# Reshaping a minibinder for ribosomal protein bS20

An arginine with an isoleucine beside it marks the middle of a helical, positively charged site on small ribosomal subunit protein bS20 from Magnetococcus marinus. Here we follow substitutions in a 93-residue minibinder facing that site. All structures and outcomes are computational predictions, not measurements.

Target sequence: MANHKSALKRIRQSAKRTVANRIDKARMRTFAKKVLAAVEAGDVELAQQTLRDATSVISRTAQRGVIHTNQASRRIARLNSHVKKLAVAAAS

Starting binder: SEEDEEDDENMTPLDFRAEALEIVELARQLIDLSEAAAPYAPDPAERYRLVAEMRALLAESERSLAGNPEAFLDGLEQAIDLLEQIMQLVPND

In silico complex, binder last:
């Protein structure tokens, strides 16, 4: 039967999951910002490396169920588009 | 929504700091709850040691926030992962 200990455990587990999810989302934002900063700096090699790192973080966040896989794909595609535009501009 | 996704990409340093401080506050509340439960643990002395470790990790994480957001988030995650160990030490209801 549920009791005081059981209710407290459920509250702590729910709150821990909430904090963990917010950490994961903040990490995605940090890595996405690194990609955009590298693009702004015109550093193609850094932009490509940070895109690879951001892709890994976003994919892992979706694997944990924090965001839908469709959202992860859209975020990655948007970052990739920024890096591709930089790479094309640098080659010309 | 897609609008939220775009806002995430344009997040300013001030927006990140505000989010980070909210996460720290929530983490502190979880640590406080774990400390309040410590006298009722099977091994209260070990529970207090783990709570102290979580507080140290949180403090180190907070010191990294301005200069190293990745270290901040990693330290915060370490503190929260330690909470998982504490929850496993509490007997199931």

## Design 1: S34E/L82I

Neither S34 in binder helix 2 nor L82 in helix 4 has a steady target contact. The predicted annotation for S34E/L82I is affinity-enhancing, and both substitutions carry forward.

E34 forms a salt bridge with target R12, while I82 makes no contact. Binder F16 also gains target A26, and binder D8 loses its packing against target R75. The new charge pair is a plausible cause, though it is not tested alone.

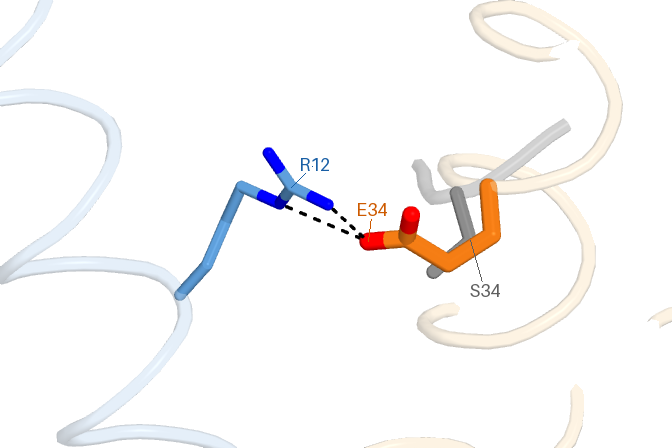
S34E, with the old side chain gray, the new one orange and target R12 blue. These views use one predicted model apiece and draw its polar contacts as dashes; the discussion ignores those that don't recur across predictions.

## Design 2: E5K/L30E

E5 in helix 1 rests against target Q71 and R75 and pairs with R74 and R78. L30 in helix 2 covers target A15, K16 and V19. What E5K/L30E does to predicted binding is weaken it greatly, so it is discarded.

K5 loses its contacts, and E30 only grazes the target. Reversing a charge beside arginines and putting a carboxylate on a nonpolar patch could both hurt.

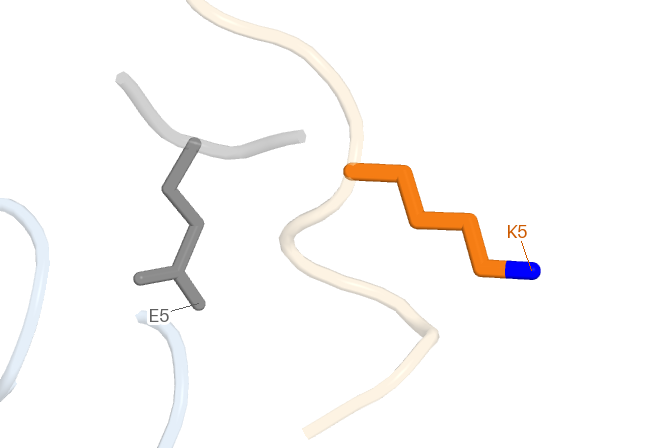
E5K, with the old binder overlaid on the new pose and no target residue close enough to draw.

## Design 3: A20I/A71G

A20 in helix 2 and A71 in a binder loop have no steady target partners. Owing to A20I/A71G, the modelled complex weakens sharply, and neither is kept.

I20 just brushes target A26, and G71 makes no contact. Crowding by isoleucine or a loop loosened by glycine may be responsible.

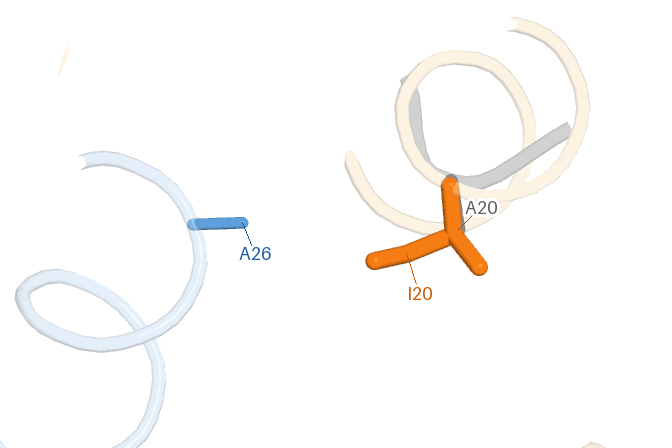
A20I beside target A26.

## Design 4: E2D/E34S

E2 in helix 1 lies against target R74 in a salt bridge, and binder E34 pairs with target R12. E2D/E34S is expected to weaken binding and is dropped.

Neither replacement holds a contact. This fits a useful role for E34, although the two losses cannot be separated here.

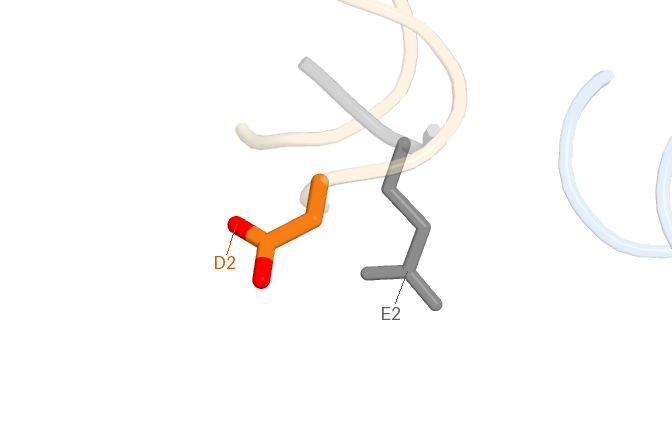
E2D, with the old binder overlaid on the new pose and no target residue in range.

## Design 5: F16I/G75A

F16 in helix 2 touches target A26, while G75 in helix 4 has no partner. Our model suggests that F16I/G75A enhances recognition of the target, making this the best design so far.

I16 now leans on target K33, and A75 makes no contact. Isoleucine may suit the lysine's hydrocarbon stem, or alanine may steady the helix.

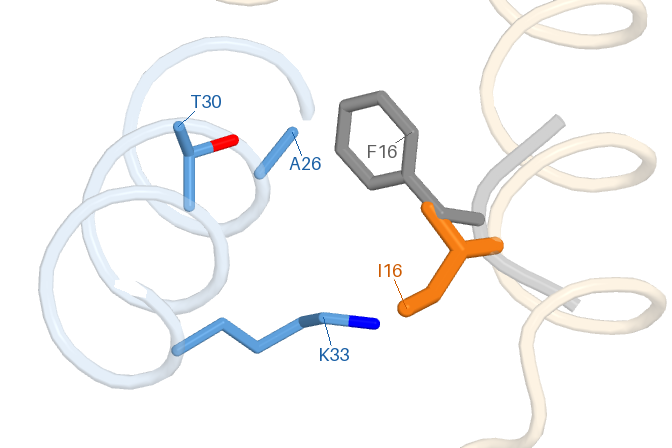
F16I with target A26, T30 and K33.

## Design 6: L73N/M87E

In helix 4, L73 sits against target A26 and R27, with a backbone hydrogen bond to the latter. Binder M87 lies along target R12, Q13 and K16. The predicted annotation for L73N/M87E is strongly affinity-reducing, and the pair is rejected.

The binder can no longer be placed reliably. Losing hydrophobic surface is a reasonable guess at the cause.

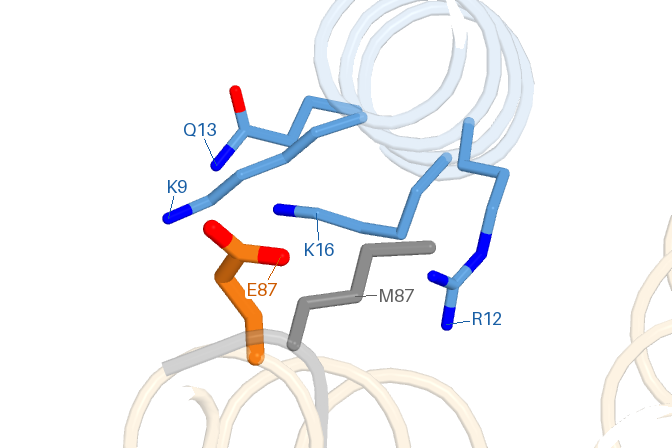
M87E overlaid on the earlier pose, with target K9, R12, Q13 and K16.

## Design 7: E19D/L30K

In helix 2, E19 pairs with target R22, and L30 covers target A15, K16 and V19. What E19D/L30K does to computed binding is weaken it severely, so neither stays.

The pose shifts, D19 pairs with target R29, and K30 finds no partner. As in design 2, a charge may be a poor replacement for L30, but again a second substitution clouds the comparison.

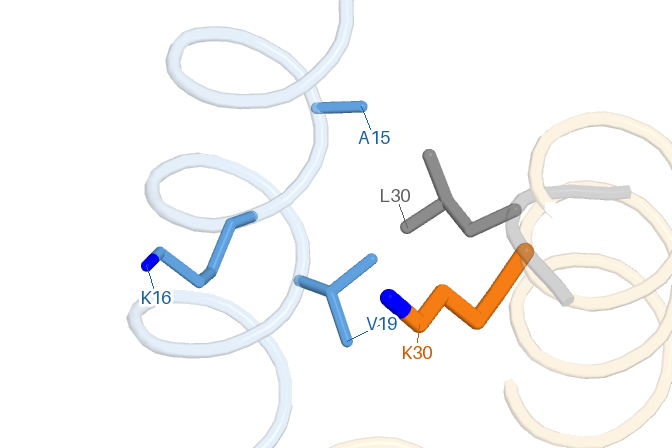
L30K with target A15, K16 and V19.

## Design 8: E62K

E62 in helix 3 has no steady target contact. With E62K, the modelled complex stays about as stable as before, and the substitution is not adopted.

K62 makes no contact either, which probably explains why reversing the charge is tolerated.

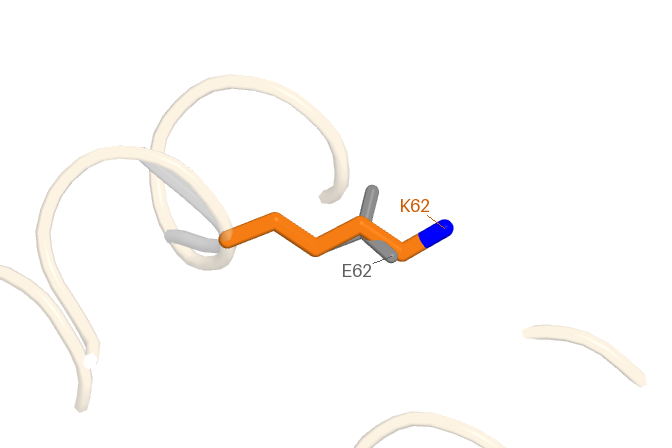
E62K, with no target residue near enough to draw.

## Design 9: L26R/E77H

L26 in helix 2 touches target V19. E77 in helix 4 pairs with target R27 and R60, close to the like-charged target D24. L26R/E77H is expected to weaken binding greatly and is set aside.

R26 lands near target R22, and H77 only skims target I23 and R27. Repulsion and lost salt bridges may both contribute.

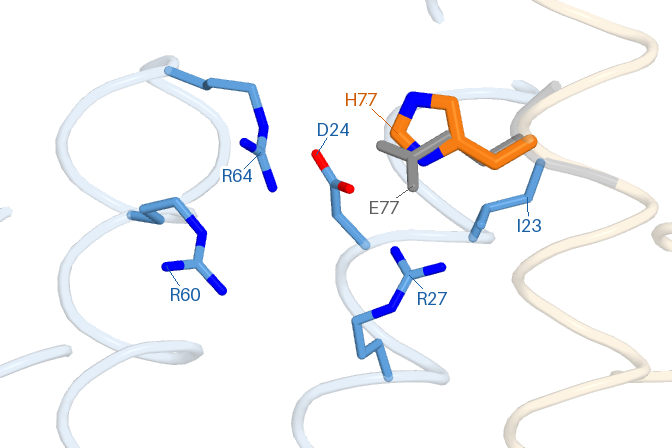
E77H with target I23, D24, R27, R60 and R64.

## Design 10: E19W

Binder E19 forms a salt bridge with target R22. Our model suggests that E19W strongly hinders recognition, so glutamate stays.

W19 spreads across target R22, K25, A26 and R29. The broader contact apparently cannot replace a well-placed negative charge among these basic residues.

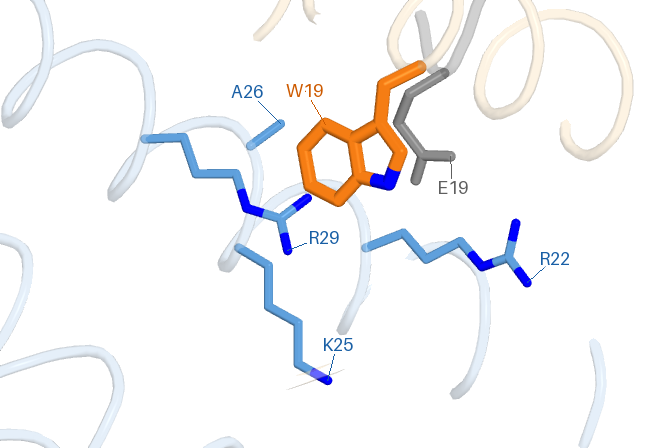
E19W with target R22, K25, A26 and R29.

## Design 11: E22Q/L73V

E22 in helix 2 touches and pairs with target R22, while binder L73 meets target A26 and R27. The predicted annotation for E22Q/L73V is strongly affinity-reducing, and both are dropped.

No trustworthy pose emerges. Glutamine lacks the charge, and valine is shorter and less suited to helices, so either could be responsible.

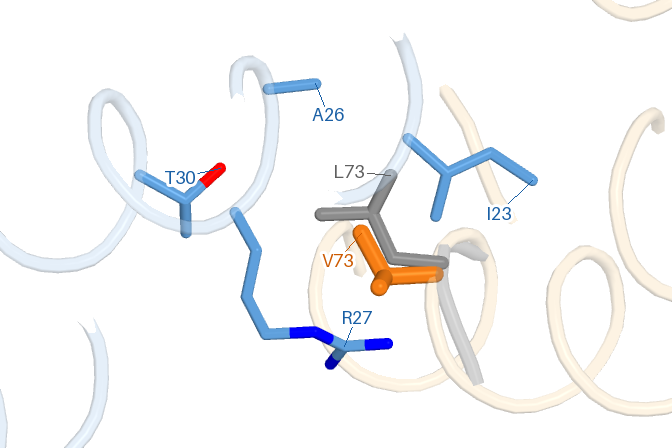
L73V overlaid on the earlier pose, with target I23, A26, R27 and T30.

## Design 12: G67E/A71G

Neither binder loop residue has a steady target contact. What G67E/A71G does to predicted binding is weaken it sharply, so the loop is left unchanged.

The replacements make no contact, and binder E19 gains a salt bridge to target R29, which does not explain the loss. A71G also appears in design 3, hinting that loop shape matters.

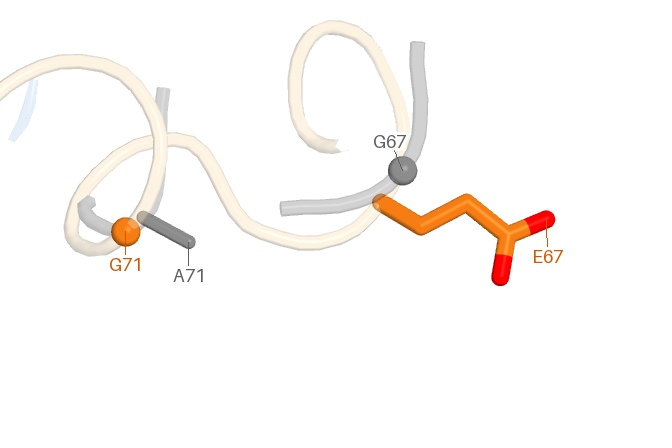
G67E/A71G, with no target residue in drawing range.

## Design 13: L83P

L83 in helix 4 rests on target K16. With L83P, the computed complex holds about as well as before, and leucine is retained.

P83 loses that contact. Proline usually disrupts helices, but gains elsewhere, including binder E19 pairing with target R29, may compensate.

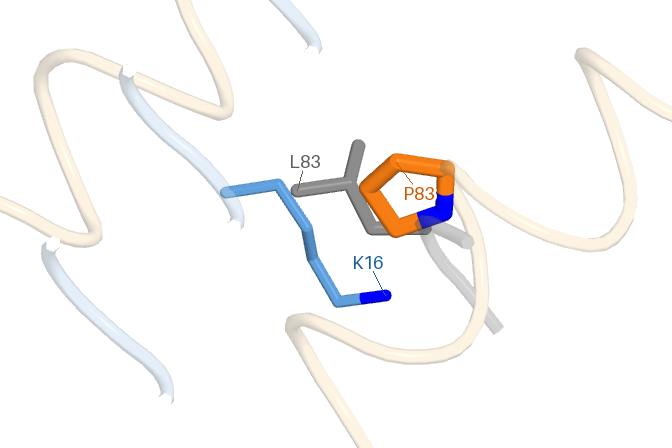
L83P beside target K16.

## Design 14: L50I

L50 in helix 3 has no steady target partner. L50I is expected to improve binding and joins the best design so far.

I50 makes no contact either, yet the pose shifts. Binder E9 and M11 gain backbone hydrogen bonds to target K33, and binder I16 reaches target R29, while binder L26 and L30 leave target V19. The effect is presumably indirect, perhaps through repacking between the binder's helices.

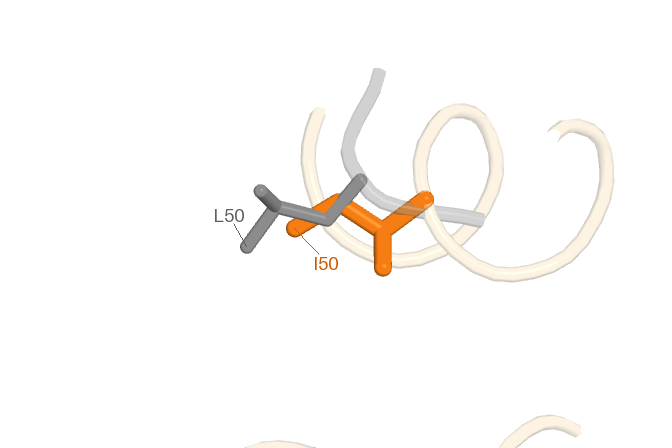
L50I, with no target residue close enough to show.

## Design 15: Y40H

In the new pose, Y40 in helix 2 touches target L8. Our model suggests that Y40H has little effect on recognition, and it is not kept.

H40 makes no contact, and binder A37 also leaves target L8, so this patch seems to contribute little.

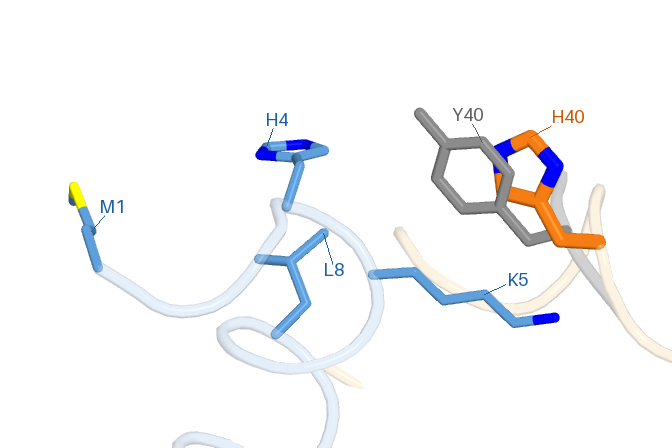
Y40H with target M1, H4, K5 and L8.

## Design 16: E2D/E77T

Binder E2 touches and pairs with target R74. Binder E77 now lies against target F31 and pairs with K34. The predicted annotation for E2D/E77T is roughly affinity-neutral, and neither carries forward.

D2 keeps the salt bridge, and T77 hydrogen-bonds to target K34. Preserving these polar links probably suffices.

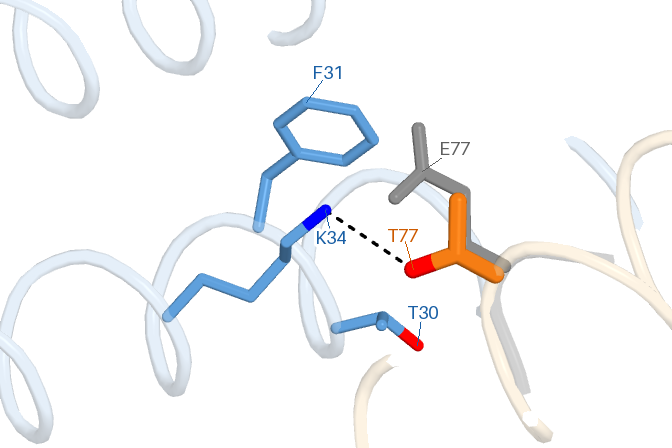
E77T with target T30, F31 and K34.

## Design 17: E77T/D81N

In helix 4, E77 meets target F31 and K34, and D81 pairs with target R27. What E77T/D81N does to modelled binding is leave it much as it is, so both acids stay.

T77 touches target F31 and hydrogen-bonds to K34, while N81 hydrogen-bonds to target R27. Neutral polar groups appear able to stand in for these salt bridges.

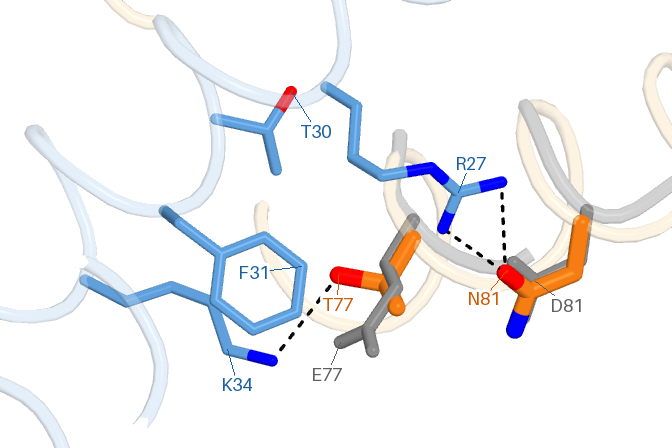
E77T/D81N with target R27, T30, F31 and K34.

## Design 18: E84Q

E84 in helix 4 pairs with target R27. E84Q is expected to leave binding about the same and is not adopted.

Q84 only brushes target I23, D24 and R27. Binder D81 may already satisfy that arginine.

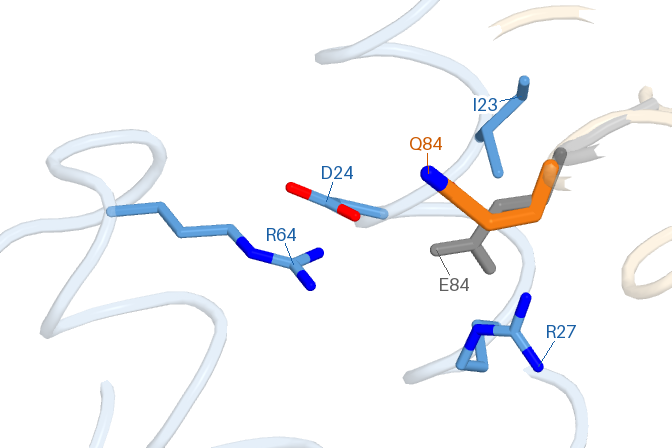
E84Q with target I23, D24, R27 and R64.

## What the target wants

The best overall is design 14, carrying F16I/S34E/L50I/G75A/L82I. It is predicted to bind far better than the start, with a confidently modelled interface.

Final binder: SEEDEEDDENMTPLDIRAEALEIVELARQLIDLEEAAAPYAPDPAERYRIVAEMRALLAESERSLAGNPEAFLDALEQAIDILEQIMQLVPND

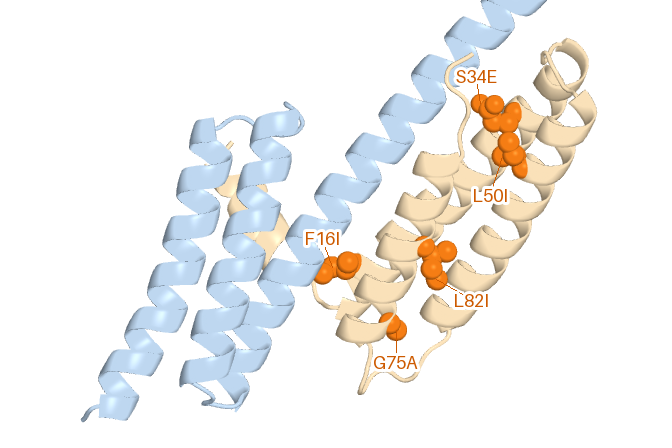
The final complex, with the target pale blue, the binder pale orange and substituted side chains as orange spheres.

The predictions favor acidic side chains facing the target's arginines: binder E5 at target R74 and R78, E19 at target R29, E22 at target R22, and E34 at target R12. Of these, only E19 is tested alone. Binder D8 and E9 add further salt bridges, while in the final pose positions 77, 81 and 84 tolerate neutral polar residues.

They also favor aliphatic side chains at binder positions 16, 30 and 73, lying against alanine or the stems of lysine and arginine, though this evidence comes from paired substitutions. Away from the interface, they prefer isoleucine at position 50.

The predictions argue against tryptophan at binder position 19. With less certainty about the individual cause, they also disfavor positive charge at 5 or 26, either charge at 30, added bulk at 20, smaller or polar residues at 73, and glycine at 71.